The starting design is a 78-residue minibinder that rests its second and third helices against acyl carrier protein from Exiguobacterium sp.

Target sequence: MTKEQILVDVQEAVAEKLGKDVSEITAEKSFKDDLGADSLEVMEMVMDLEDKFDITIEDEDAEKLATVGDVVAYIETKL

Starting design: SEEEDAGLGPGSPALRRRKLFRKYLRRFIRLSKFSTKQTHEFIAAVRAGDREEARENLDEIIRVHNRMGEMLIKIANL

This is the structural model for those sequences.
Amino acid sequence: MTKEQILVDVQEAVAEKLGKDVSEITAEKSFKDDLGADSLEVMEMVMDLEDKFDITIEDEDAEKLATVGDVVAYIETKL
Amino acid sequence: SEEEDAGLGPGSPALRRRKLFRKYLRRFIRLSKFSTKQTHEFIAAVRAGDREEARENLDEIIRVHNRMGEMLIKIANL
Repeated sequence: MTKEQILVDVQEAVAEKLGKDVSEITAEKSFKDDLGADSLEVMEMVMDLEDKFDITIEDEDAEKLATVGDVVAYIETKL
Repeated sequence: SEEEDAGLGPGSPALRRRKLFRKYLRRFIRLSKFSTKQTHEFIAAVRAGDREEARENLDEIIRVHNRMGEMLIKIANL
């Protein structure tokens, strides 16, 4: 998958989980600081992304995923 | 984690079930750790008399336990 395709899929998953418009979900946005996610919502989103991309996101790595761009870059390394 | 089930081939149903079991168990453990932390925060809020904070922590604990139950159901259905 291309990085652009990964971004689109991540945007859709994040928008659905957080009840946001896809247009609000840009690479620089922080899940907690910009998109208002709480810790459980971030954990749930990580699990949804694992299912969507058929990957495993270790707990240590998940703690480092603060922005949409962080997630896209991480998923790219796992594909 | 270090031991493989001898005789399992790639893509076999048994291998897939083992991978799903490990996934759901890992998710259950992660949620359980978070629940413990939230319980301590709930107790602290109660002791401080912060009713709003205590309510928010309790609601989150309930949500986490529902997700933990979902993981156990998925394991039971393997």

Binder helix 2 lays Leu31 and Phe34 on the target's Met43, while Lys23, Arg26, Arg27 and Arg30 pair with nearby target carboxylates. Helix 3 covers the target's Leu40, with Arg63 and Arg67 reaching the acidic residues on either side. All structures and binding effects described here are computed, and none has been measured.

The first trial is Arg26Pro, replacing a helix 2 arginine that pairs with the target's Glu50. With this substitution, the modelled complex seems more loosely bound. Proline makes no lasting target contact, and probably strains the helix as well as giving up the salt bridge. The starting design remains the template, the best design so far on which each trial builds.

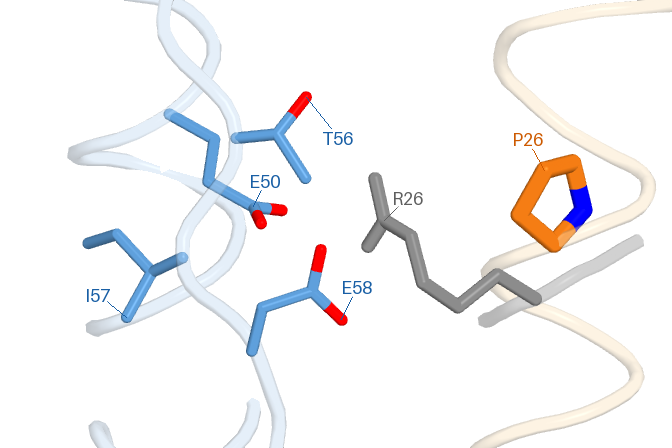
Arg26Pro, with the old side chain gray, the new one orange, and target residues including Glu50 and Ile57 blue. Each close-up shows one of several predicted models, with close polar atoms joined by dashes; the text follows the consensus of the predictions, so the two can differ.

Arg27Ile changes the neighbor, which lies against the target's Met47, hydrogen-bonds to its backbone and pairs with Glu50 and Asp51. When it enters the template, predicted binding declines sharply. The binder cannot be placed with confidence, so blaming the loss of arginine's polar interactions is only an inference.

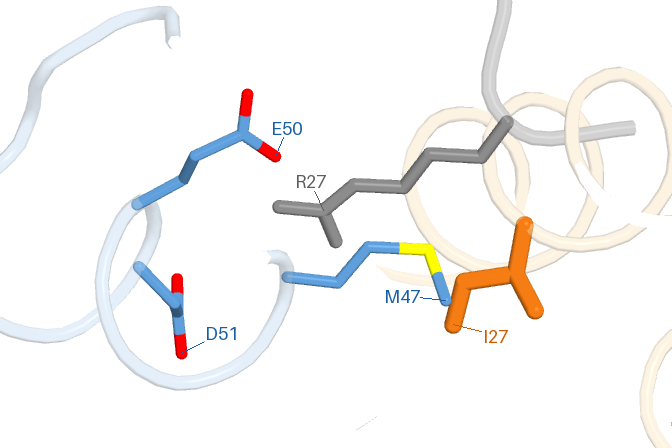
Arg27Ile beside target Met47, Glu50 and Asp51.

Arg30Lys + Glu60Leu alters both helices. Arg30 touches the target's Met43 and pairs with Asp59, while Glu60 lies on the target's Leu40 near Asp38. Put simply, the pair is predicted to make the binder stick more tightly, and both substitutions join the template. Lys30 keeps the Asp59 bridge and leans on Met47, while Leu60 only grazes Asp38 and Leu40. Relief of charge repulsion near Asp38 is plausible, but neither substitution can be credited alone.

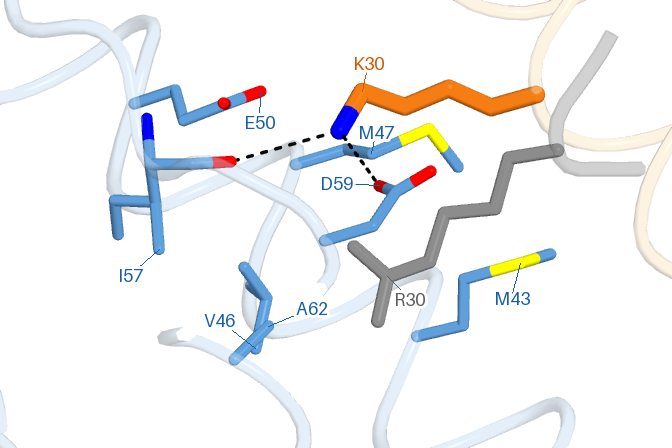
Arg30Lys among target residues including Met43, Met47 and Asp59.

Val64Ala trims a helix 3 side chain resting on the target's Leu40. Compared with the template, it is predicted to enhance affinity, and it is carried forward. Alanine scarcely reaches Leu40, but binder Leu60 now settles against Asp38, and Arg27 regains a hydrogen bond to the Met47 backbone lost in the preceding trial. Less bulk may let the helices seat better.

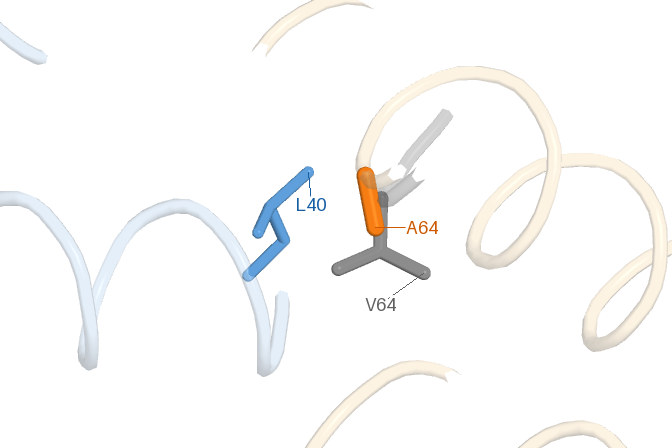
Val64Ala opposite target Leu40.

Ser12Thr adds a methyl group to a binder loop residue with no persistent target contact. The modelled complex seems just as tightly bound, and the template stays. Threonine does not engage the target either, which probably explains the indifference.

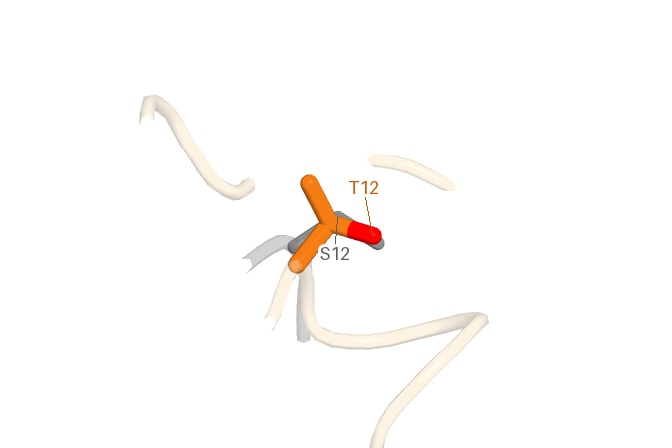
Ser12Thr, with no target residue near enough to show.

Phe34Val removes the helix 2 ring that covers the target's Ser39, Leu40 and Met43. Once it is introduced, computed binding falls steeply. Valine reaches only Met43, and added salt bridges elsewhere do not compensate. It is probably too short to bury this largely hydrophobic patch.

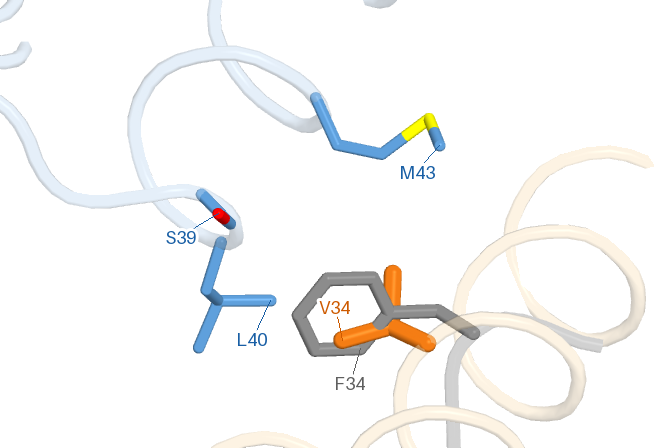
Phe34Val against target Ser39, Leu40 and Met43.

In Arg27Asn + Leu31His, the outgoing arginine contacts the target's Met47, Asp48 and Asp51, and the leucine touches Met43. The binder is expected to stick much as before, so neither substitution is kept. Asn27 retains only the Met47 packing, while His31 touches Met43 and Glu44 and hydrogen-bonds to the latter. A gain at one position may offset a loss at the other.

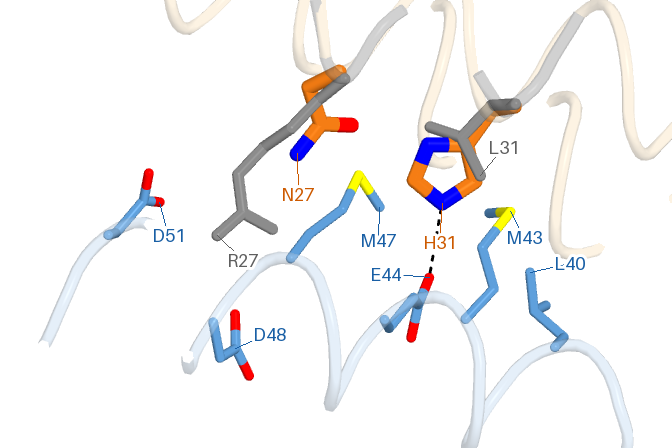
Arg27Asn + Leu31His near target Met43, Glu44, Met47, Asp48 and Asp51.

Lys30Gly deletes the side chain that lies on the target's Met47 and pairs with Asp59. It is predicted to roughly preserve affinity, and the template keeps lysine. Glycine just brushes Met43, but neighboring contacts rearrange, with binder Lys23 bridging to Asp51 and Leu31 reaching Met47, which may cover the loss.

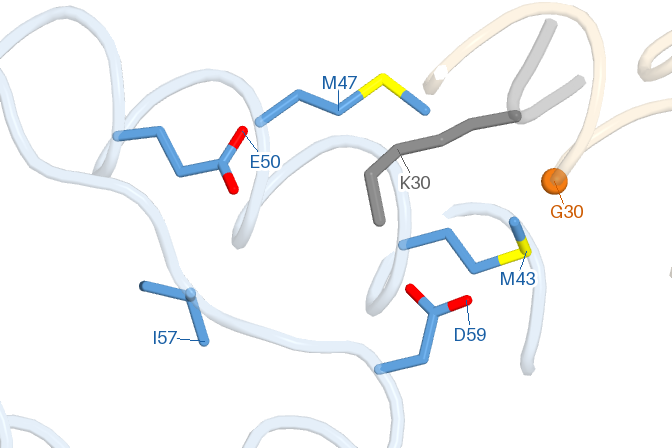
Lys30Gly facing target Met43, Met47 and Asp59.

Leu31Tyr puts an aromatic ring where leucine touches only the target's Met43. With it, the modelled complex seems more tightly bound, and this becomes the template. Tyr31 spreads across Leu40, Met43, Glu44 and Met47 and hydrogen-bonds to Glu44, while binder Lys23 gains a bridge to Asp51. A ring tipped with a hydroxyl appears well suited to a greasy surface with an acidic edge.

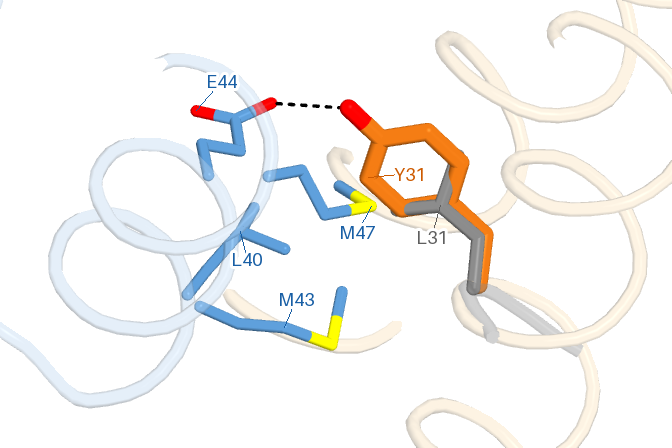
Leu31Tyr amid target Leu40, Met43, Glu44 and Met47.

Arg27Lys exchanges the basic group that engages the target's Met47, Asp48 and Asp51. Predicted binding holds steady, and arginine stays in the template. Lysine keeps the Met47 packing and the Asp51 bridge, although the backbone hydrogen bond, the Asp48 bridge and binder Lys23's hold on Asp51 disappear. Those extra interactions seem dispensable here.

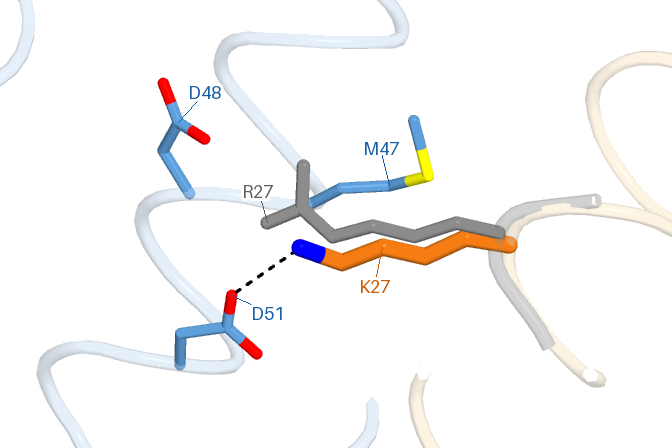
Arg27Lys beside target Met47, Asp48 and Asp51.

Arg27Leu puts a hydrocarbon in place of that same arginine, between the target's Met47 and its nearby aspartates. Put simply, the binder is predicted to stick less tightly. Leucine still lies on Met47 but makes no salt bridge or hydrogen bond, suggesting that this acidic neighborhood prefers a polar partner.

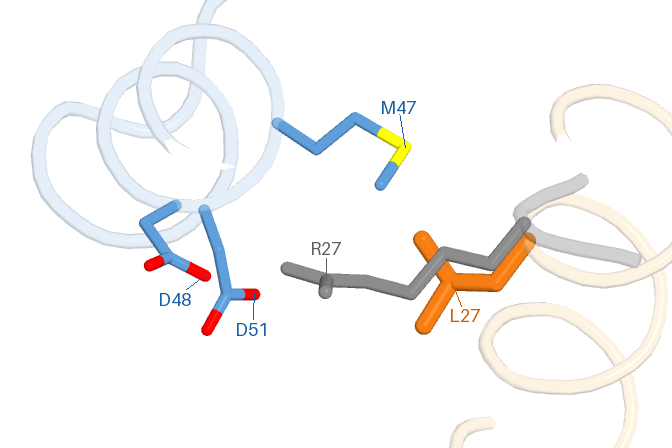
Arg27Leu beside target Met47, Asp48 and Asp51.

Phe34Trp enlarges the ring over the target's Ser39, Leu40 and Met43. Relative to the template, it is predicted to reduce affinity. Tryptophan touches the same residues, so the contacts do not explain the decline, though its shape may fit less comfortably.

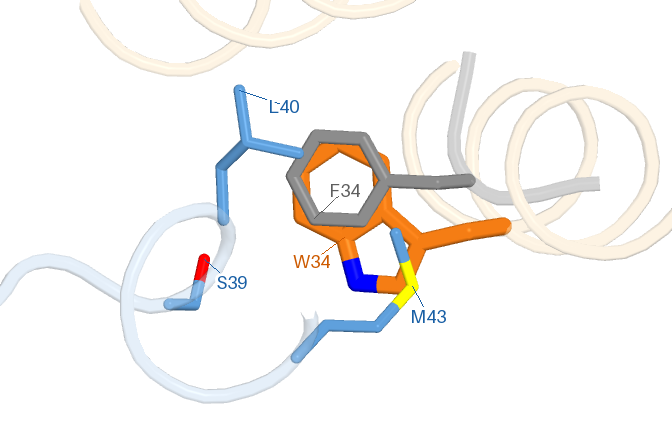
Phe34Trp over target Ser39, Leu40 and Met43.

Arg67Leu replaces the helix 3 salt-bridge partner of the target's Glu44. The computed complex seems about as tightly bound, and the substitution is not kept. Leucine rests on Leu40 instead, possibly trading a charge pair for hydrophobic contact.

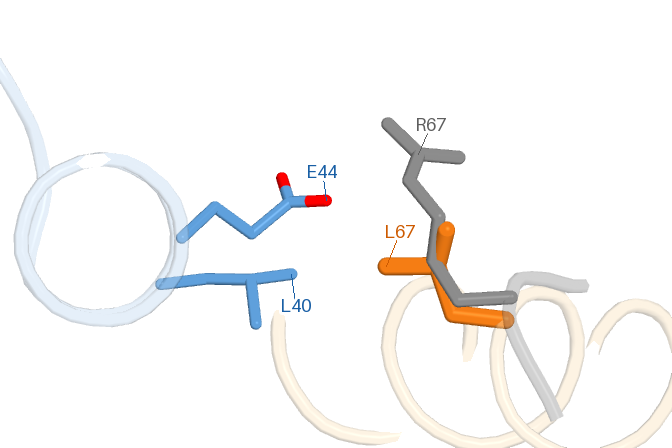
Arg67Leu near target Leu40 and Glu44.

Arg67Ala cuts the same partner of target Glu44 back to a methyl group. Predicted binding again holds steady, leaving the template unchanged. Alanine has no stable target contact, so neither the salt bridge nor leucine's packing appears to contribute much.

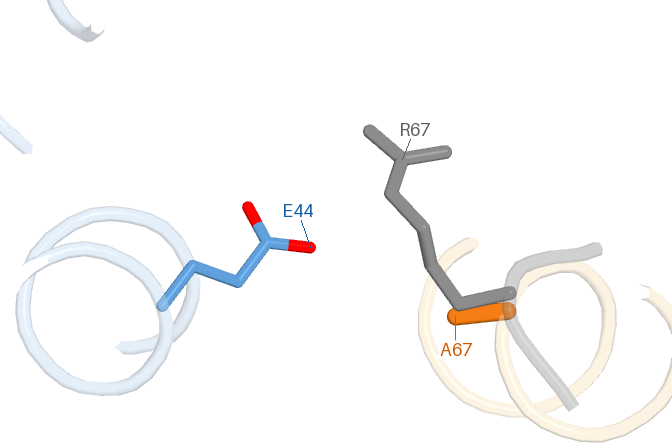
Arg67Ala opposite target Glu44.

Ala64Tyr places a large ring where alanine skims the target's Leu40. The binder is expected to stick less tightly as a result. Tyr64 contacts Leu40 and Met43, but binder Phe34 loses Ser39 and Leu40 and meets Asp59 instead. The tyrosine seems to crowd Phe34 off its patch, consistent with a preference for small residues at 64.

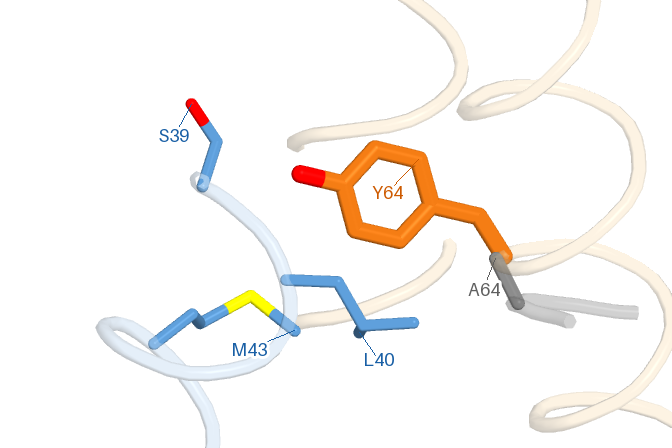
Ala64Tyr against target Ser39, Leu40 and Met43.

Glu52Arg reverses the charge of a binder helix 3 residue that makes no sustained target contact. It is predicted to leave affinity about the same and is not carried forward. Arginine also finds no partner, so the position is probably too remote to matter.

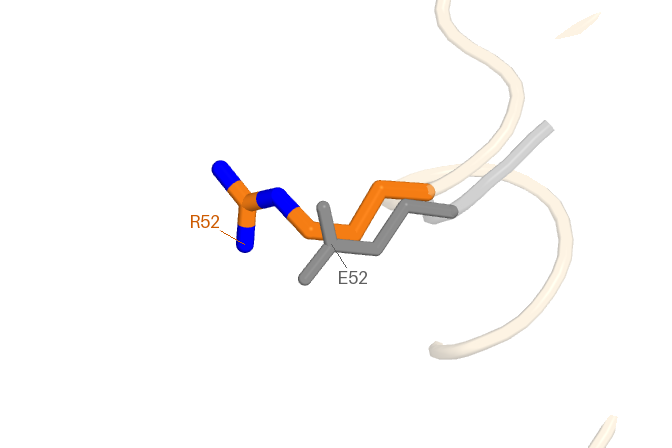
Glu52Arg, with no target residue close enough to draw.

Tyr31Lys swaps a flexible cation for the ring that spans the target's Leu40, Met43, Glu44 and Met47. With it, the modelled complex seems far more loosely bound. Lysine touches Met43 and Glu44 but loses Leu40, Met47 and the hydrogen bond, and forms no salt bridge. Positive charge apparently cannot replace broad aromatic coverage here.

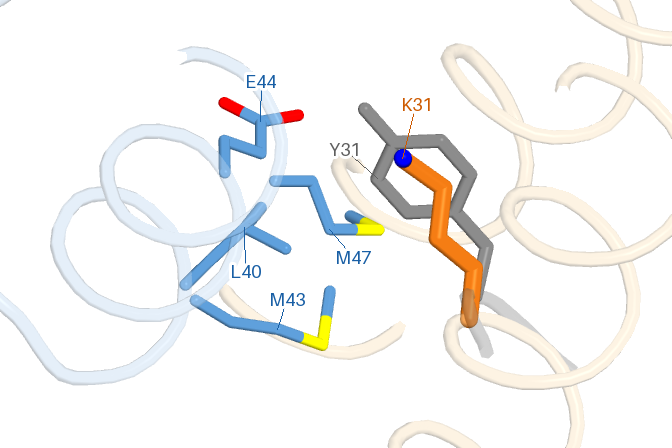
Tyr31Lys amid target Leu40, Met43, Glu44 and Met47.

The best design overall carries Arg30Lys + Leu31Tyr + Glu60Leu + Val64Ala. It is predicted to bind far better than the start, and its interface is modelled with confidence.

Final design: SEEEDAGLGPGSPALRRRKLFRKYLRRFIKYSKFSTKQTHEFIAAVRAGDREEARENLDLIIRAHNRMGEMLIKIANL

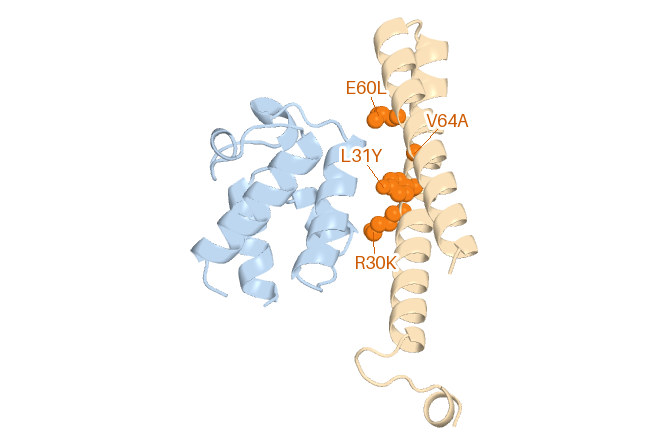
The final complex, with the target pale blue, the binder pale orange and the side chains that differ from the start as orange spheres.

Against this target, the predictions favor a binder that covers the Leu40, Met43 and Met47 patch with well-fitted aromatic rings. Binder positions 31 and 34 carry that core, with tyrosine at 31 also hydrogen-bonding to the target's Glu44, and phenylalanine at 34 preferred over both valine and tryptophan. Beside them, position 64 does best when small.

Around the core, the predictions favor arginine at binder position 26 and arginine or lysine at 27, facing the target's Glu50 and Asp51. An uncharged residue at 60, near the target's Asp38, may help, although it is never tested alone. Binder Lys23 and Arg63 make salt bridges whose worth is untested, while positions 30 and 67 tolerate losing theirs. The choices to avoid are proline at helical position 26, aliphatic side chains at 27, lysine in place of the ring at 31, and bulk at 64.